The target is a VOC domain-containing protein.

Target sequence: MCRAWVTPATGSTASPAKAPSEARGAPASLCSMDWKLELVFVPVSDVDRAKDFYVNKVGFNADYDERPMDGIRFVQLTPPGSGCSIAIGEGLNDAPPGTAPSLQLVVSDINAAHDQLKANGVDVSDVDIQDWGHFVYFADPDGNKWAVQYLPNRPNG

Starting minibinder: SLNYEEMTKFEKKVWDKYMRKMRKTYDKYMAHKDKDYEVYMQAMKEMKDIKKEIEKLKREHPDDEVVSFLLRKVETLMRIIAGN

None of these binders has been made or tested, so every structure and binding effect described here is a prediction.

## Mutant 1: G83L

Q: Binder residue G83, in helix 3, only grazes the target's F41. Would we expect G83L to bind less well than the reference, meaning the best design so far (here, the starting one)?

A: No, comparable binding is expected. Leucine rests against target L39 and F41, while binder T76 loses touch with target E66. The gain and loss may offset each other, and glycine stays.

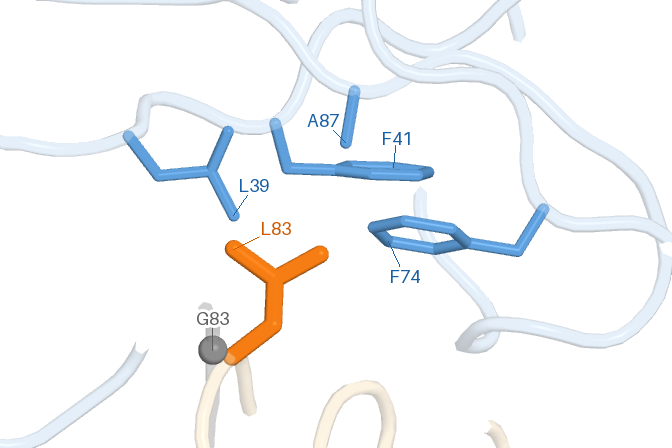
G83L near target L39, F41, F74 and A87, with the old side chain in gray, the new one in orange and target residues in blue. Only one of the repeated predictions is pictured each time, with dashes for its possible hydrogen bonds; the discussion ignores those that don't recur across predictions.

## Mutant 2: T76H

Q: The binder's T76, in helix 3, nestles against target E66, P68 and F74. Does T76H leave binding unchanged?

A: No, predicted binding goes down, so threonine stays. The mutant cannot be placed reliably on the target, which leaves its contacts unknown. A histidine ring may be too bulky for a spot that suits compact threonine.

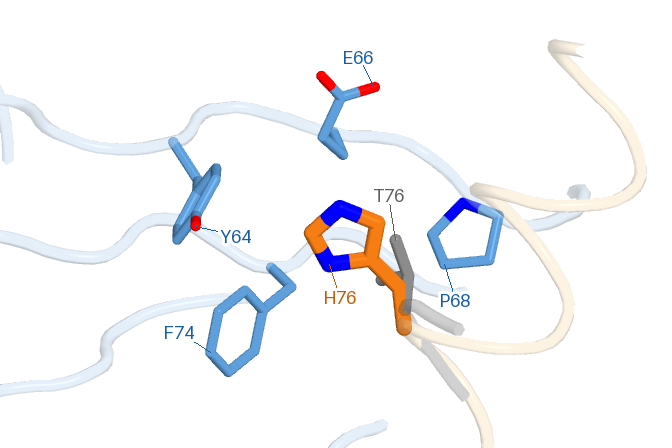
T76H with target Y64, E66, P68 and F74.

## Mutant 3: G83M

Q: Back at binder G83 and its faint contact with target F41, would G83M be preferred over the reference?

A: No, neither is predicted to bind better, and the reference stands. Methionine reaches target L39 and F41, as leucine does, this time with no loss elsewhere. Since neither hydrophobic replacement helps, covering this patch probably adds little.

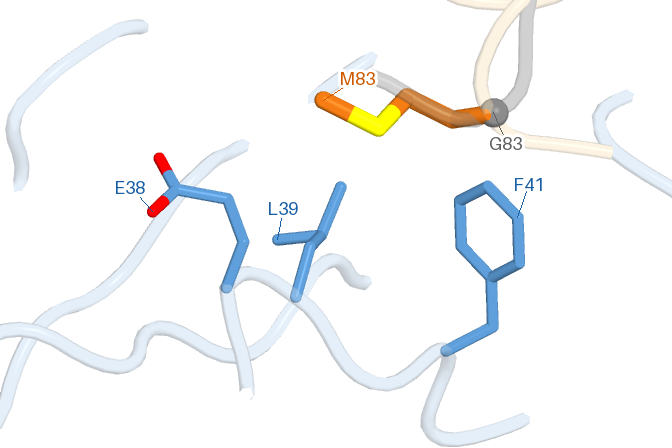
G83M beside target E38, L39 and F41, with the old binder superimposed on the new pose.

## Mutant 4: R23F

Q: R23, in the binder's helix 1, lies against target M69 and hydrogen bonds to the backbone of target D70. What does R23F do to affinity?

A: It reduces predicted affinity, and arginine is kept. No trustworthy bound arrangement emerges for this mutant. Phenylalanine could in principle sit against a methionine, but it cannot supply arginine's hydrogen bond, which may be the problem.

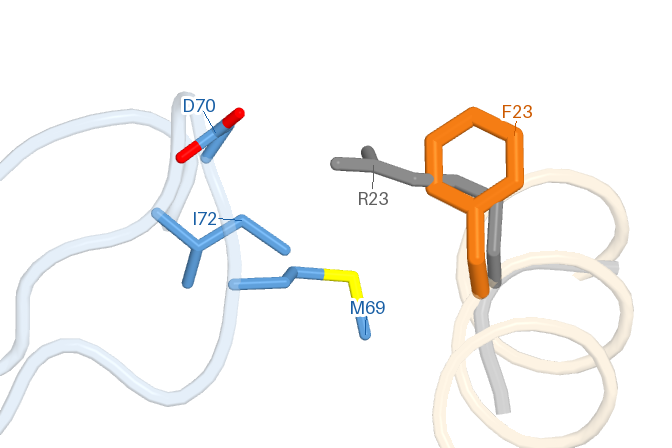
R23F with target M69, D70 and I72.

## Mutant 5: R23I

Q: R23I puts a smaller, branched hydrophobe in place of the same binder arginine, the partner of target M69 and D70. Is binding better, or not?

A: Not better: it is predicted to be worse, so R23 stays. Again the binder's placement is uncertain. An aromatic and an aliphatic replacement both fall short, suggesting that this target loop favors arginine's long reach and polar tip.

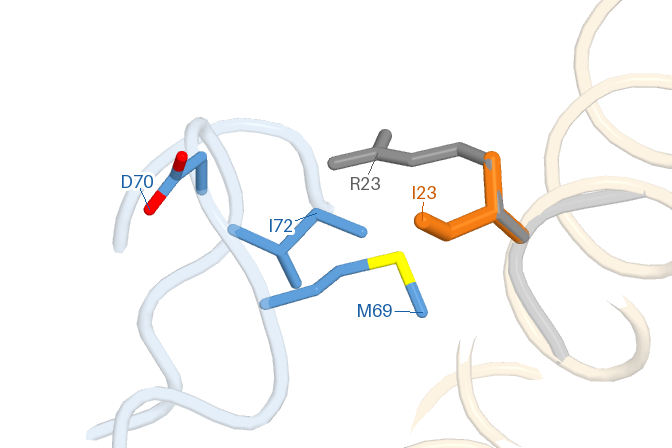
R23I overlaid on the earlier design's pose, beside target M69, D70 and I72.

## Mutant 6: I80F

Q: Binder I80, in helix 3, makes hydrophobic contact with target F74 and L92. Should we anticipate weaker binding from I80F?

A: Yes, weaker binding is anticipated, and isoleucine remains. The modelled complex is too uncertain to show what the ring touches. Both residues are hydrophobic, so the likely issue is shape, with a broad, flat ring fitting poorly where a branched chain sits comfortably.

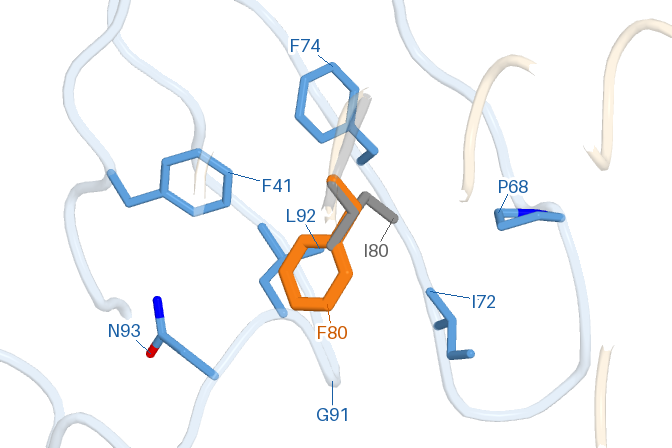
I80F overlaid on the earlier design's pose, among target residues including F41, I72, F74 and L92.

## Mutant 7: K33G

Q: K33 sits in the binder loop after helix 1 and has no lasting contact with the target. Does K33G leave binding unchanged?

A: No, predicted binding goes up, and K33G becomes part of the reference. Glycine makes no steady contact either, so the contacts do not explain the gain. One possibility is that glycine, which can adopt backbone angles awkward for other residues, lets the loop turn more easily.

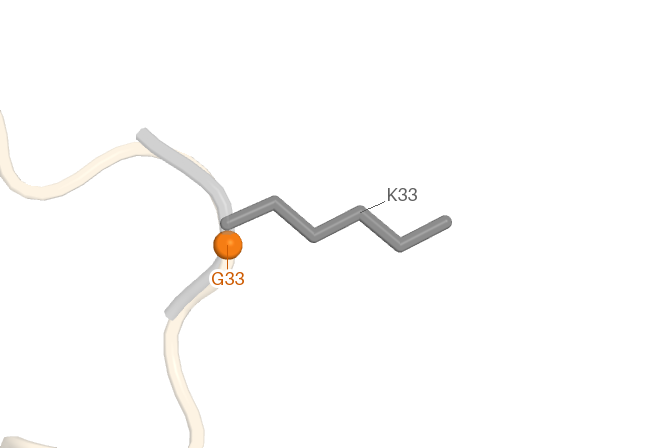
K33G, with no target residue near enough to draw.

## Mutant 8: R72F

Q: The binder's R72, in helix 3, leans on target E66 and forms a salt bridge with it. Would R72F be preferred for engaging the target?

A: No, the predictions put it about level with the reference, which keeps R72. Phenylalanine still touches E66 but cannot pair with its charge. That salt bridge seems dispensable, perhaps because charge pairs on a protein surface compete with water.

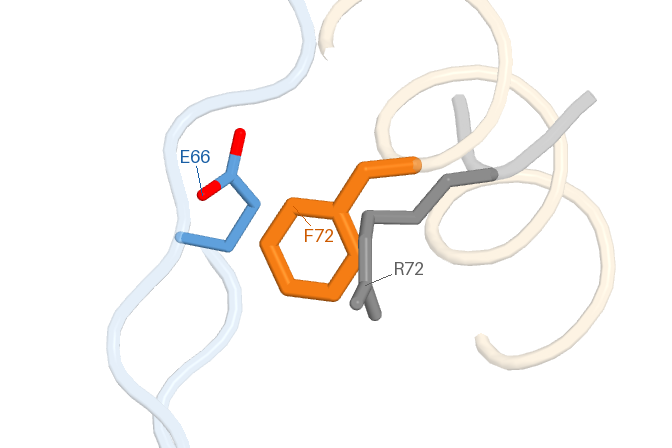
R72F next to target E66.

## Mutant 9: K73A

Q: Binder K73, in helix 3, hydrogen bonds to the backbone of target R67 and touches target P68. A basic question: what does K73A do to affinity?

A: It raises predicted affinity by a wide margin, and the reference now carries K33G and K73A. Alanine gives up the hydrogen bond but stays against P68, which the binder's F69 now also touches. Meanwhile, binder R72 no longer rests on target E66, nor binder L77 on target M69.

A plausible reading is that a short side chain lets the helix settle more snugly around the proline. Alanine also favors helices and has no flexible chain to immobilize on binding. Such benefits could outweigh the lost contacts.

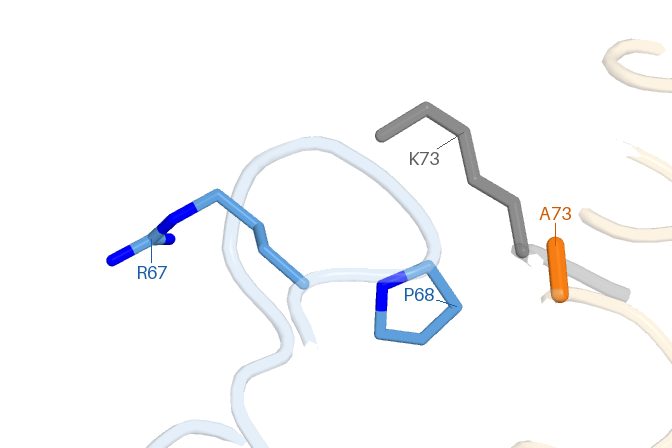
K73A with target R67 and P68.

## Mutant 10: D34G

Q: D34 follows the new glycine in the binder's loop and has no consistent target partner. Is binding better after D34G, or not?

A: Not better: predicted binding is about the same, and aspartate stays. Glycine here gains no target partner. Whatever helps at position 33 apparently does not extend to a second glycine next door.

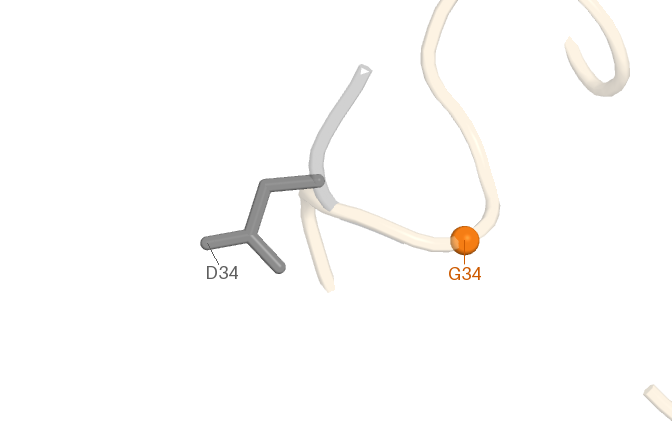
D34G, with the old binder superimposed on the new pose and no target residue close enough to show.

## Mutant 11: Y29M

Q: Y29, in the binder's helix 1, makes no stable contact with the target. Would we expect Y29M to bind less well than the reference?

A: No, similar binding is expected, and the replacement is set aside. Methionine does not engage the target either, so the aromatic ring seems to matter little for binding here.

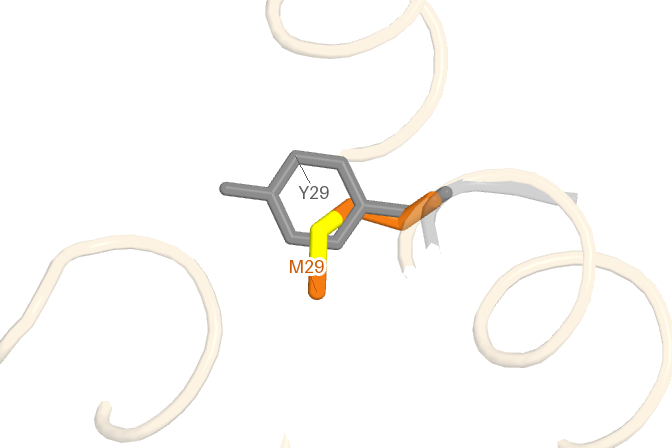
Y29M, with the old binder laid over the new pose and no target residue within drawing range.

## Mutant 12: E75D

Q: Binder E75 lies in helix 3 but has no steady hold on the target. Does E75D leave binding unchanged?

A: Yes, computed binding is essentially unchanged, and glutamate remains. Aspartate keeps the negative charge on a shorter chain and likewise finds no regular partner, so there is probably little at the interface to disturb.

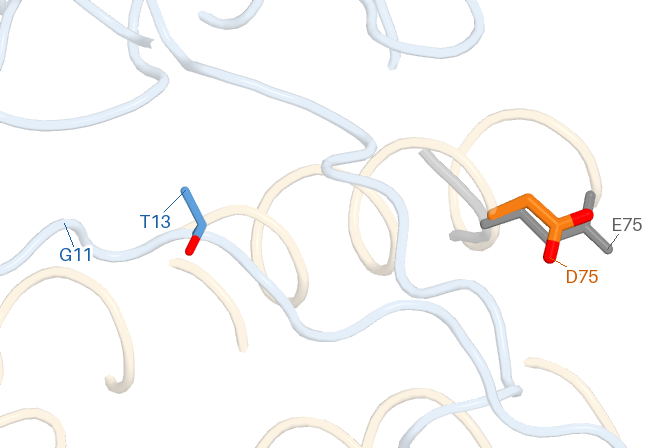
E75D with target G11 and T13.

## Mutant 13: V39I

Q: The binder's V39, in helix 2, has no persistent target contact. Would V39I be preferred over the reference?

A: No, neither has a predicted edge, so valine stays. Isoleucine adds one carbon without picking up a contact, a conservative change that the interface appears not to feel.

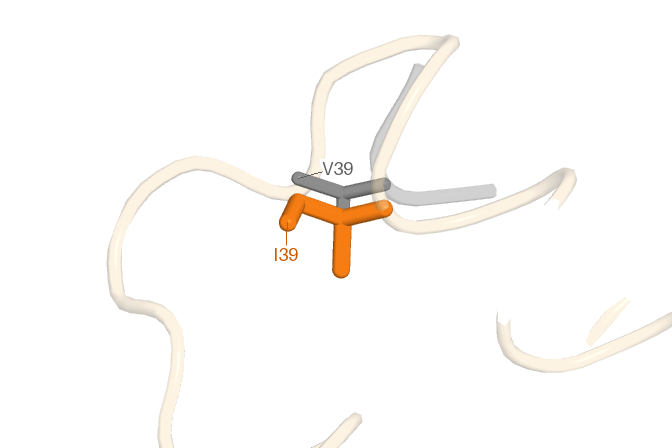
V39I, with no target residue close enough to appear.

## Mutant 14: E75A

Q: E75A removes the charge from binder E75, the helix 3 glutamate with no regular target partner. What does that do to affinity?

A: It leaves predicted affinity about where it is, and the reference holds. Alanine makes no steady contact itself, although binder L77 regains its contact with target M69. With glutamate, aspartate and alanine all comparable, neither charge nor length seems important here.

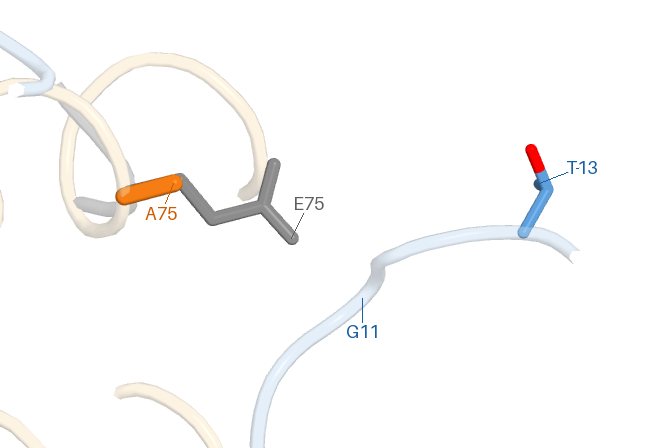
E75A with target G11 and T13.

## Mutant 15: A73F

Q: The binder's A73, in helix 3, sits against target P68. Is binding better after A73F, or not?

A: It is predicted to be worse, and alanine is retained. Phenylalanine still touches P68, but binder F69 loses its contact with that proline. As with lysine, a large side chain may keep the neighboring part of the helix from settling against the target.

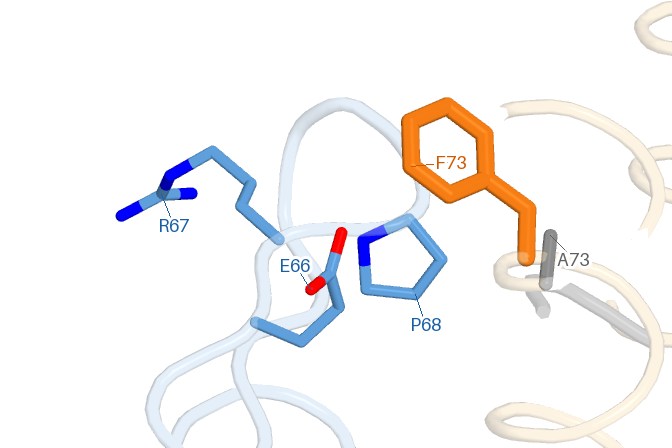
A73F with target E66, R67 and P68.

## Mutant 16: A73S

Q: A73S adds a hydroxyl to the same binder alanine on target P68. Should we anticipate weaker binding?

A: No, comparable binding is anticipated, so the reference keeps alanine. Serine touches P68 and hydrogen bonds to its backbone, while the contact between binder F69 and P68 disappears. The new bond may make up for that loss. Across all four residues seen here, small size looks like the common advantage.

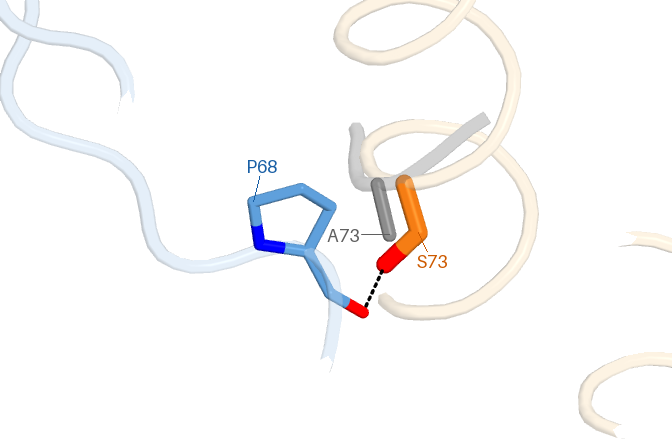
A73S beside target P68.

## Mutant 17: Y40N

Q: Y40, in the binder's helix 2, has no sustained contact with the target. Does Y40N leave binding unchanged?

A: No, predicted binding goes up, and Y40N joins the reference. Asparagine has no steady target contact of its own, but binder loop residue K35 gains a salt bridge with target D94. Removing the bulky tyrosine may let the loop shift so that these charges meet, an indirect effect that could account for the gain.

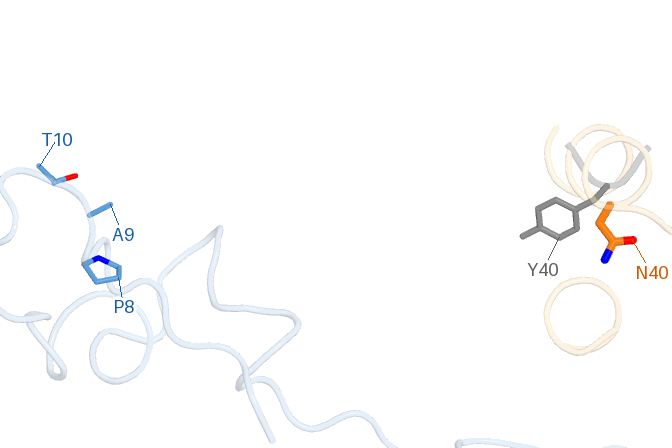
Y40N with target P8, A9 and T10.

## What this target wants

The best design overall combines K33G, K73A and Y40N. It is predicted to bind far better than the starting design, and its interface is modelled with confidence.

Final sequence: SLNYEEMTKFEKKVWDKYMRKMRKTYDKYMAHGDKDYEVNMQAMKEMKDIKKEIEKLKREHPDDEVVSFLLRAVETLMRIIAGN

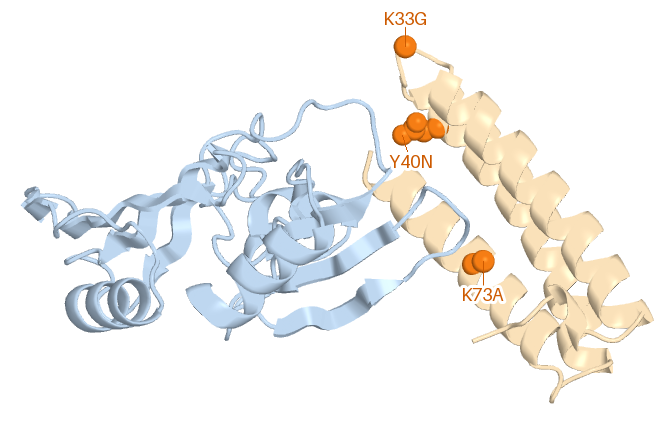
The whole final complex, with the target in pale blue, the binder in pale orange and side chains that differ from the start as orange spheres.

Binder helices 1 and 3 carry most of the modelled interface. In helix 1, M19 and R23 lie against target M69, Y26 meets target I72, and M30 covers target L92 and N93. Binder R23 and Y26 also hydrogen bond to the target backbone at D70 and G91, respectively.

In helix 3, A73, T76 and L77 gather around target P68, while T76, R79 and I80 share target F74. Polar links complete the picture: binder R79 to target Y64, binder N84 to target L92 and N93, and binder K35 to target D94.

The predictions favor a small side chain, alanine or serine, at binder position 73, and keeping compact threonine at 76, branched isoleucine at 80 and hydrogen-bonding arginine at 23. Beyond the direct contacts, they favor glycine at 33 and asparagine at 40. They are largely indifferent to the replacements tried at 29, 34, 39, 72, 75 and 83, even where a contact is added or a salt bridge removed. They argue against hydrophobic replacements at 23, lysine at 73, and bulky rings at 73, 76 or 80, where the binder meets the target's P68 and F74.